# Editing a minibinder against a TerD family protein

The target is a TerD family protein from Actinomycetes.

Target sequence: RTTPRPPRPPTRRTTTRSSPRAATPPPGPGYPPPGPGYPPPPGPGGQYPPPGQPQGFQQPGQPVAPPPQQPPAEVSLSKDRPVSLTKGQRVTLRKEGGTALTFVKMGLGWDPVKSRGMFGNRTVDVDLDASVVLFADTNPVDVAYYGQLTSKDGSIRHQGDNLTGEGEGDDEVILVDLTRIPAHVSTLVFIVTSYKGHTFEQIQNAFCRLVDGSNNAELARYTMAGGMPFTAMAMAKVFRVGNDWKMQALGEGFAAKHPGEAMPHLGRFLQHG

Starting design, a 66-residue minibinder: MTLEERLRAAEQMVRAYGLFYGPERFSVVVEDGEVKLIYRRPDGTEVTFSSPEELDEEMVRVYREQ

Predicted starting complex, target first:
């Protein structure tokens, strides 16, 4: 990346953010139905082919096999290199040795698509806001976003685009203390919204990445293809399974210019299979 | 959509925006078989909308100005 990503427009950030701390109680029930599941992935011993195996070749008389390029449903975190997630893949939030992660950062970033002008490239003014919605089962109970930087329980903190250090290139960072998330909160859904109405057709290299907050090591990254005609995206979810937290790459677009407008689209991600 | 379905959808929407701005800012009422959504601005004025889309447009405007 050769140029810094432009900051959010000053008018929006500098003019109206003087009092973001008016917290309120969560709403009652009445959330839309959960979204559809995707096909169950194979387990950890599932037979994803090794890299480089030819695709599409089958011998006569054999059953039709699933396409060999399907990724495993779940991949393991490694201490040596970040995992590149594809849409729908999951990781368990444990270090390679089995120790549960406790404090993580979700870094989110994007680049605008450059267009050529008379005197070189020009950048479309695209700015996305990152938000997280906290759910108790299917019921949304809290948020963190630029208008309320900290969840009511204090476990989630939106840092905005001013963060420095490890994870250069993040446009927004959301801090998550997994040990402080209330027991009734089962799912976090991370979304980005284009409040100016630009679509992901004008954005490339949108990503979310999981960072170990204890040492700032990148553990996993999901980068999505651009060119989608949506103003919002559910990037990832973080959810409980037994005594563990898992993260799943989503990459699902929809129309929303406000994270509240995104709410009807999130129910489909709340069934984890 | 039935009246019950429209009311449920409006309540979900109002609850969602209540997470961002405070639940006291929003209400849903039924008036002559019509579902209305109420937004109470910080300056004390109320605006009534006849459709979820109108409330969404107002909240986007509020979001962009803050």
């Amino acid at each position: 990346r050769t140029t810094p990503r432009p900051p959010r427009p000053p008018t929006r950030r500098t003019t109206t953010r003087s009092s973001p701390r008016a917290a309120t109680p969560p709403p009652g029930p009445g959330y839309p139905p959960p979204g559809p599941g995707y096909p169950p992935p194979p387990g950890p011993g599932g037979q994803y082919p090794p890299p480089g195996q030819p695709q599409g070749f089958q011998q006569p008389g054999q059953p039709v096999a699933p396409p060999p390029q399907q990724p495993p449903a779940e991949v393991s975190l490694s201490k040596d290199r970040p995992v590149s997630l594809t849409k729908g893949q999951r990781v368990t939030l444990r270090k390679e040795g089995g120790t549960a992660l406790t404090f993580v950062k979700m870094g989110l970033g994007w680049d605008p698509v450059k267009s050529r002008g008379m005197f070189g490239n020009r950048t479309v003014d695209v700015d996305l806001d990152a938000s997280v919605v906290l759910f108790a089962d299917t019921n949304p109970v809290d948020v963190a976003y630029y208008g309320q930087l900290t969840s009511k329980d204090g476990s989630i903190r939106h840092q905005g685009d001013n963060l420095t250090g490890e994870g250069e290139g993040d446009d927004e960072v959301i801090l998550v203390d997994l040990t402080r998330i209330p027991a009734h909160v089962s799912t976090l859904v991370f979304i980005v919204t284009s409040y100016k109405g630009h679509t992901f057709e004008q954005i490339q290299n949108a990503f979310c990445r999981l960072v170990d907050g204890s040492n700032n090591a990148e553990l996993a990254r999901y980068t999505m293809a651009g060119g989608m005609p949506f103003t919002a995206m559910a990037m990832a979810k973080v959810f409980r399974v037994g005594n563990d937290w898992k993260m799943q790459a989503l990459g699902e677009g929809f129309a929303a210019k406000h994270p509240g407008e995104a709410m009807p689209h999130l129910g489909r991600f709340l069934q984890h299979g | 959509m039935t009246l019950e379905e429209r009311l449920r959808a409006a309540e979900q929407m109002v609850r969602a925006y209540g997470l961002f701005y405070g639940p006291e800012r929003f209400s849903v009422v039924v008036e002559d078989g019509e579902v209305k959504l109420i937004y109470r601005r910080p300056d004390g004025t109320e605006v009534t909308f006849s459709s979820p889309e109108e409330l969404d447009e107002e909240m986007v405007r509020v979001y962009r100005e803050q």

All structures and effects on binding described here were computed, not measured.

## The second helix and its neighboring strand

The first step, V60L in the binder's second helix, strengthened predicted binding. Valine had rested against the target's Lys257, and leucine kept that contact as the binder shifted position. Its longer reach may have suited the hydrocarbon stem of the lysine better. This variant became the working design.

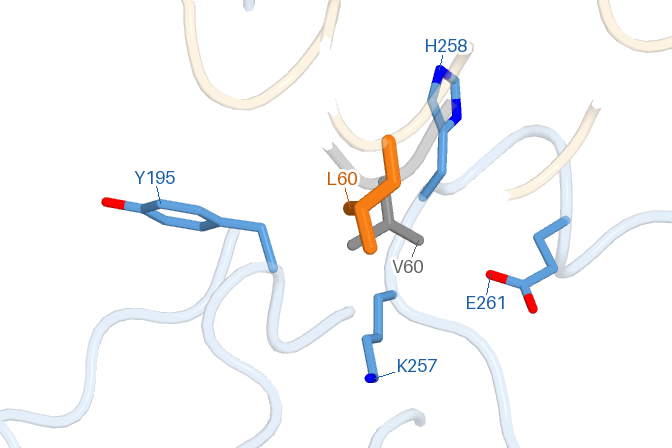
V60L near the target's Tyr195, Lys257, His258 and Glu261, with the old side chain in gray, the new one in orange and target residues in blue. Dashes in these pictures mark polar contacts in a single prediction; only those that persist from model to model count as bonds in the text.

With Y63A, in the same helix, predicted binding was far weaker. The binder's Tyr63 had hydrogen-bonded to the target's Asp129 while lying against its Tyr145, Tyr195, His258 and Pro259. Alanine has neither the ring nor the hydroxyl for that job, and the variant could not be placed reliably on the target. Tyrosine stayed.

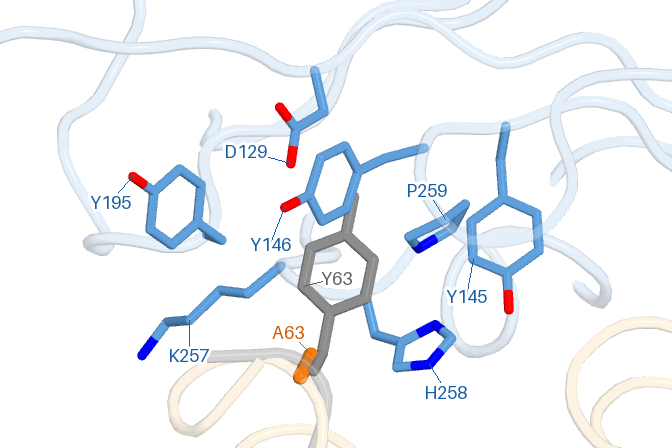
Y63A laid onto the earlier pose, near the target's Asp129, Tyr145, Tyr195, His258 and Pro259.

The pair M1H/Y63I also left predicted binding much weaker, with no dependable pose, and was dropped. The binder's Met1, at the tip of the chain, had made no steady target contact. That made the loss of Tyr63 the likelier cause, since branched isoleucine offers neither a flat aromatic face nor a hydrogen-bonding group, although the two edits were not separated.

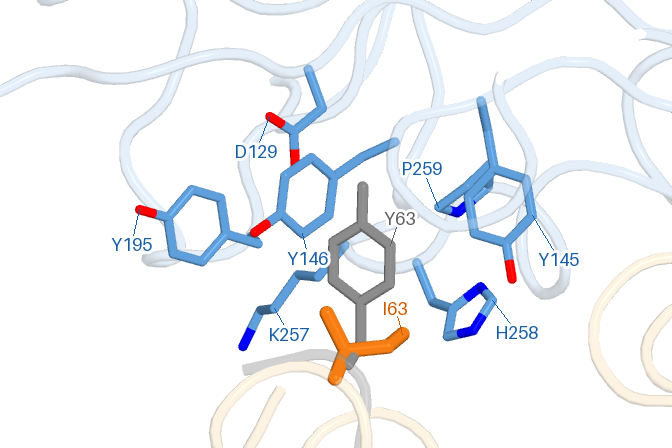
Y63I laid onto the earlier pose, among the target's Asp129, Tyr145, Tyr195 and His258.

T48V, in the binder's third strand, left predicted binding about the same. The pose shifted, but neither threonine nor the similarly shaped valine touched the target consistently. The working design kept Thr48.

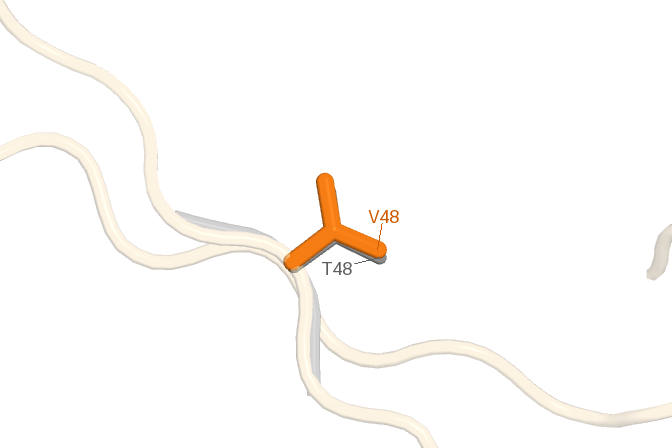
T48V with the old binder laid onto the new pose and no target residue near enough to draw.

Y63F made predicted binding far weaker. Phenylalanine still lay against the target's Asp129, Tyr195, His258 and Pro259, but it could not form the hydrogen bond to Asp129. As the binder moved, the ring traded the target's Tyr145 for Tyr146, and a backbone hydrogen bond to Tyr146 passed from the binder's Gln66 to Phe63. Because the edit removed only a hydroxyl, it suggested that a ring alone was not enough here. It was set aside.

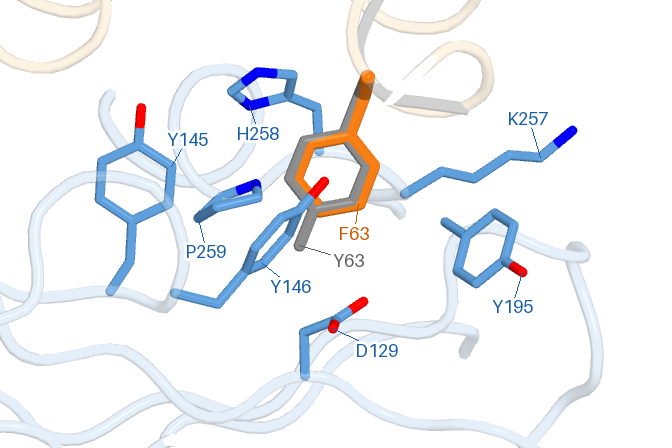
Y63F with the old binder laid onto the new pose, near the target's Asp129, Tyr145, Tyr146 and Tyr195.

Predicted binding hardly changed with R64G, one position along. The binder's Arg64 had hydrogen-bonded to the backbone of the target's Tyr195, but it had also put a positive charge near the target's Lys257. Glycine only grazed Tyr195, while the binder's Leu60 gained contact with that residue and the target's His258. The lost bond may have been offset by less repulsion and the new packing. Arg64 was retained.

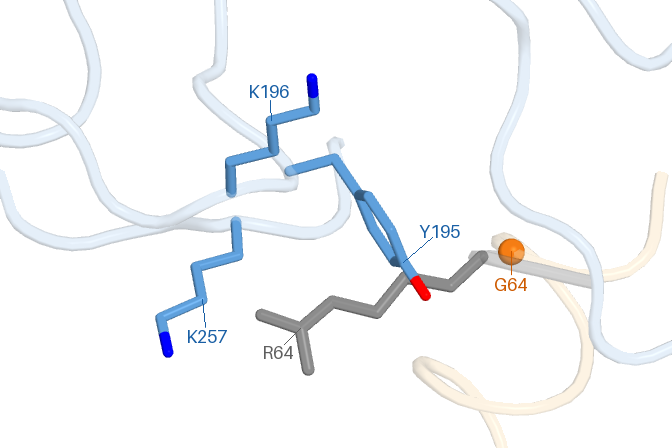
R64G beside the target's Tyr195, Lys196 and Lys257.

Combining D56Y/R64L in the second helix weakened predicted binding sharply. Tyr56 lay against the target's Glu261 without the like-charge pairing that aspartate had brought, and Leu64 touched the target's Tyr195 in place of arginine's hydrogen bond. These contacts did not explain so large a loss, and neither edit was tried alone. Both were discarded.

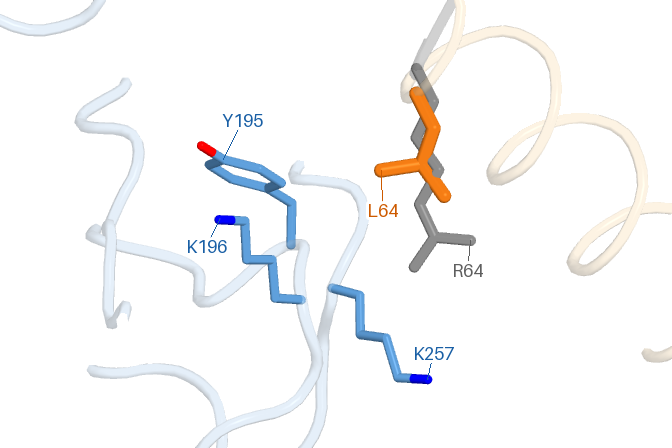
R64L near the target's Tyr195, Lys196 and Lys257.

## The first helix around position 20

Y21F, in the binder's first helix, gave weaker predicted binding. Tyr21 had packed against the target's His258 and hydrogen-bonded to it, whereas phenylalanine merely brushed the target's Tyr145. In the shifted pose the binder's Phe20 also lost His258, although its Leu60 gained that contact and its Tyr63 formed a backbone hydrogen bond to the target's Arg8. The hydroxyl may have helped seat the helix in this design, and Tyr21 was kept.

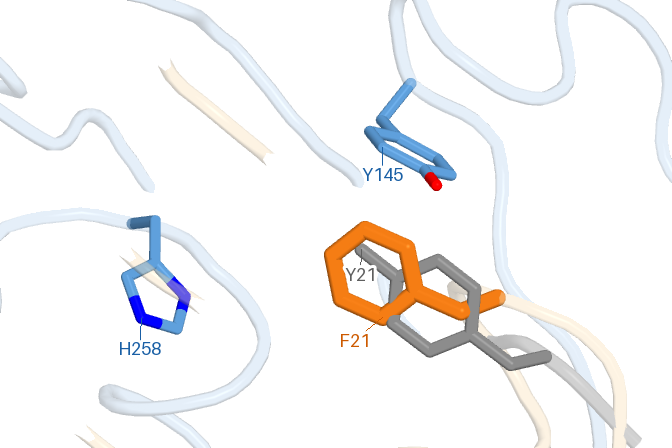
Y21F next to the target's Tyr145 and His258.

At the neighboring position, F20M made predicted binding stronger. Phenylalanine had spread across the target's Val143, Tyr145, His258, Pro259, Gly260 and Met263. Methionine touched only Tyr145 and Pro259, and it kept the backbone hydrogen bond to Tyr145.

The rest of the helix resettled. The binder's Arg15 reached the target's Pro140, Ala16 met the target's Gly260, and Leu19 exchanged the target's Val143 for Asp142, while Tyr21 let go of the target's His258. A slimmer, flexible side chain may have allowed a better overall fit, even though it touched less itself. Met20 joined Leu60 in the working design.

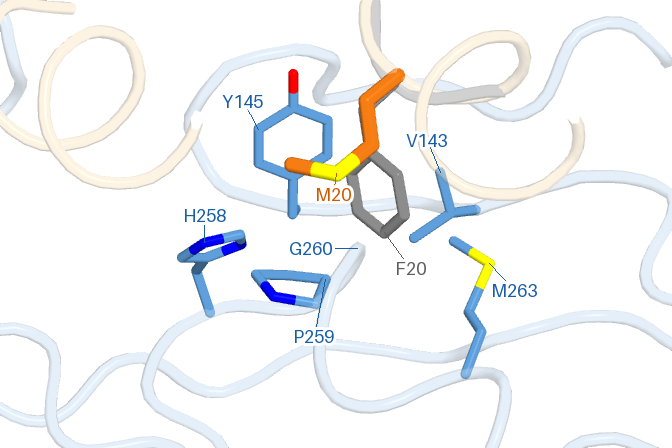
F20M among the target's Val143, Tyr145, His258, Pro259, Gly260 and Met263.

Far weaker predicted binding followed L19N. The binder's Leu19 had covered a largely nonpolar patch formed by the target's Pro140, Val141, Asp142 and Met263. Asparagine is close to leucine in size, but its amide is costly to bury without hydrogen-bond partners, which may be why no credible pose emerged. Leucine remained.

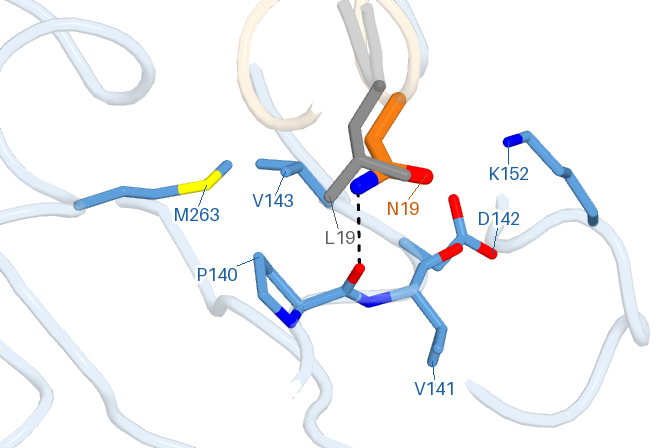
L19N facing the target's Pro140, Val141, Asp142 and Met263.

## Across both helices

The step M20Q/Y63R greatly weakened predicted binding and left the binder's placement uncertain. Glutamine put a polar group where Met20 had met the target's Tyr145 and Pro259. Arginine could in principle pair with the target's Asp129, but it lacks the ring that Tyr63 had fitted among the target's Tyr145, Tyr146, Tyr195, His258 and Pro259. Either edit could have been responsible, and neither was kept.

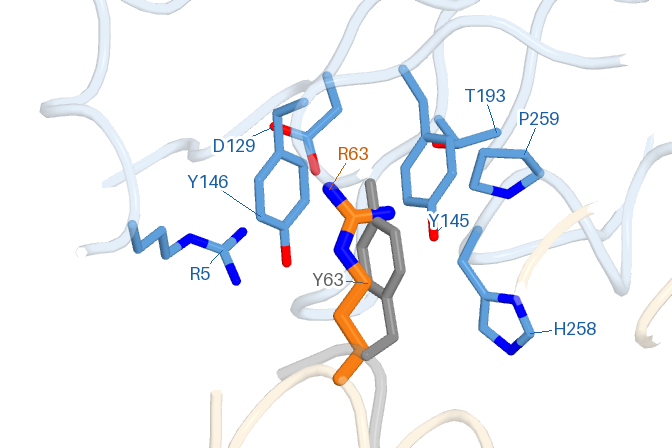
Y63R laid onto the earlier pose, near the target's Asp129, Tyr145, Tyr146 and His258.

D56N made little difference to predicted binding. It removed a negative charge close to the target's Glu261, and the neutral asparagine rested against that residue. The binder also shifted so that its Met13 touched the target's Pro264. Easing the repulsion was apparently not enough by itself, and the working design was unchanged.

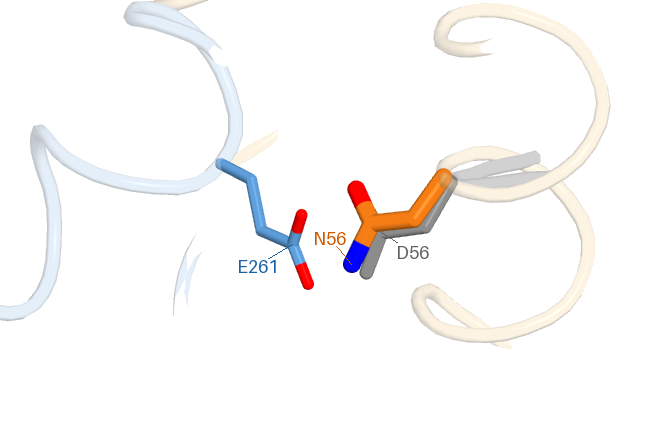
D56N beside the target's Glu261.

After L60D, predicted binding was again about level. Leucine had packed against the target's Lys257 and His258, while aspartate formed a salt bridge with Lys257. In the adjusted pose, the binder's Leu19 gained a backbone hydrogen bond to the target's Gln148, and Tyr63 lost its packing against the target's Asp129. Charge pairing seemed to serve roughly as well as nonpolar contact at this lysine. Leu60 stayed in place.

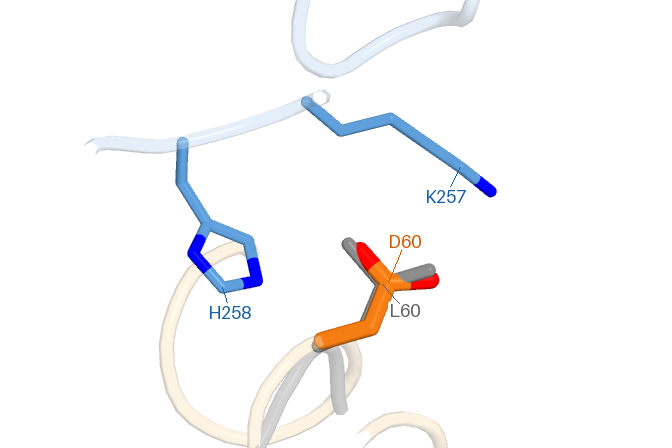
L60D with the old binder laid onto the new pose, beside the target's Lys257 and His258.

Y21D produced much weaker predicted binding and no trustworthy pose. By then the binder's Tyr21 only skimmed the target's Tyr145, so direct contacts did not account for the result. The tyrosine may have supported the binder's own structure, or a negative charge may have been poorly tolerated there. The edit was not adopted.

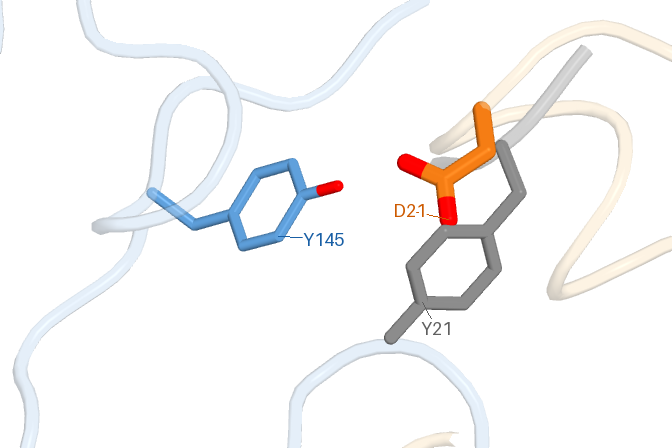
Y21D near the target's Tyr145.

R15V, in the first helix, had no clear effect on predicted binding. Arginine had lain against the target's Pro140, which the shorter valine scarcely reached. The variant also took a different pose, so the result said little about that particular contact. The working design retained Arg15.

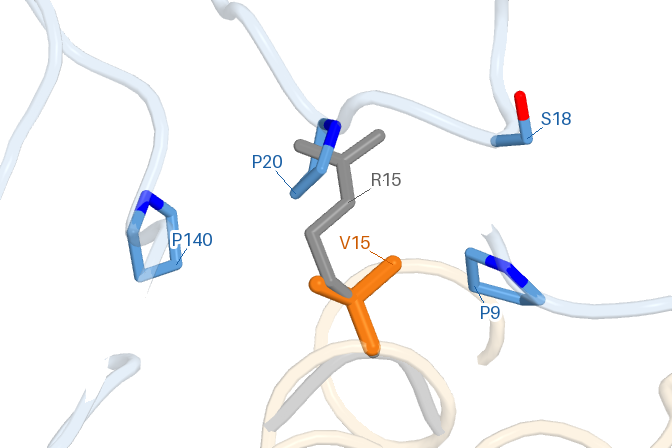
R15V with the old binder laid onto the new pose, near the target's Pro9, Ser18, Pro20 and Pro140.

For L19V/Y63N, predicted binding was far weaker, and no pose could be assigned with confidence. Valine shortened the side chain that had spanned the target's Pro140, Val141, Asp142 and Met263. Asparagine can form hydrogen bonds, but it lacks the length and ring with which Tyr63 had reached the target's Asp129 and the surrounding aromatic residues. The separate effects were unknown, and the pair was dropped.

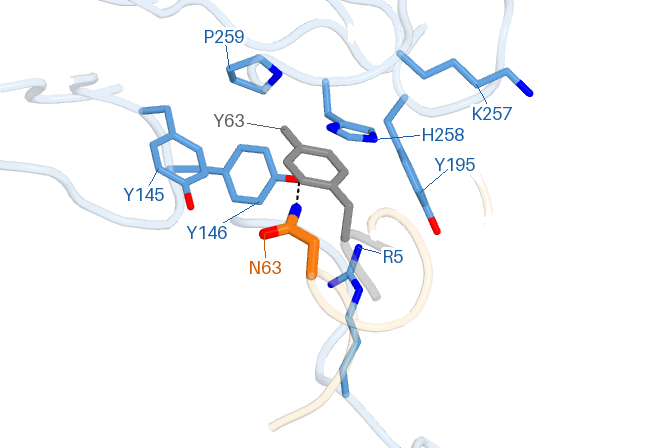
Y63N near the target's Tyr145, Tyr146, Tyr195, His258 and Pro259.

M13Q/D56N, with an edit in each helix, strengthened predicted binding. Met13 had made no steady target contact in the working design, whereas Gln13 hydrogen-bonded to the backbone of the target's Gly260 and lay against its Pro264. Asn56 again rested on the target's Glu261, and the shifted pose brought the binder's Met20 onto the target's Met263.

Since D56N alone had changed little, the gain probably came from glutamine, whose amide can bond to an exposed backbone. Whether it needed Asn56 alongside was not tested. Both edits were carried forward.

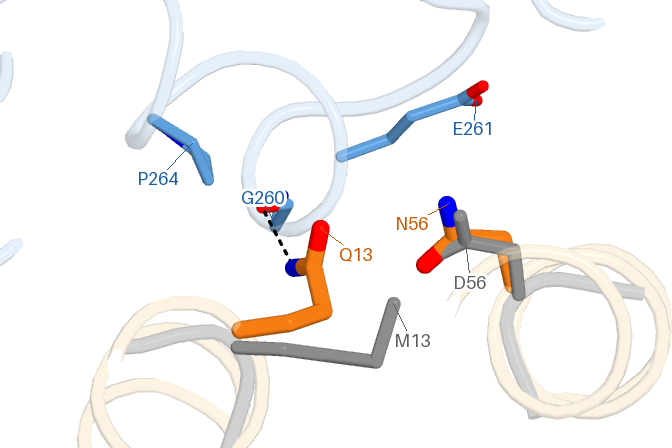
M13Q and D56N near the target's Gly260, Glu261 and Pro264.

## The whole interface

The best design carried M13Q/F20M/D56N/V60L. Its predicted binding was far stronger than that of the starting design, and its interface was modelled with confidence.

Final design: MTLEERLRAAEQQVRAYGLMYGPERFSVVVEDGEVKLIYRRPDGTEVTFSSPEELNEEMLRVYREQ

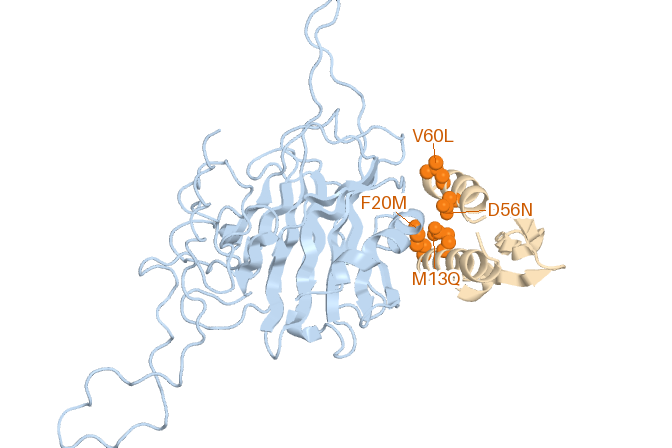
The whole final complex, with the target in pale blue, the binder in pale orange and the side chains that differ from the start as orange spheres.

On the binder's second helix, the predictions favored tyrosine at position 63, with its hydroxyl bonded to the target's Asp129 and its ring among the target's Tyr145, Tyr146, Tyr195, His258 and Pro259. Position 60 did better against the target's Lys257 with leucine than with valine, and aspartate matched leucine. Neutral asparagine was acceptable at position 56 beside the target's Glu261, while arginine at position 64 appeared dispensable.

On the first helix, they favored leucine at position 19 over the target's Pro140, Val141 and Met263, and flexible, nonpolar methionine at position 20 against its Tyr145 and Pro259. Glutamine at position 13, tested only with Asn56, supplied a hydrogen bond to the backbone of the target's Gly260.

The predictions argued against replacing the binder's Tyr63, even with phenylalanine, and against putting polar asparagine at position 19. They also favored keeping tyrosine over phenylalanine or aspartate at position 21, despite how little it touched the target in the end.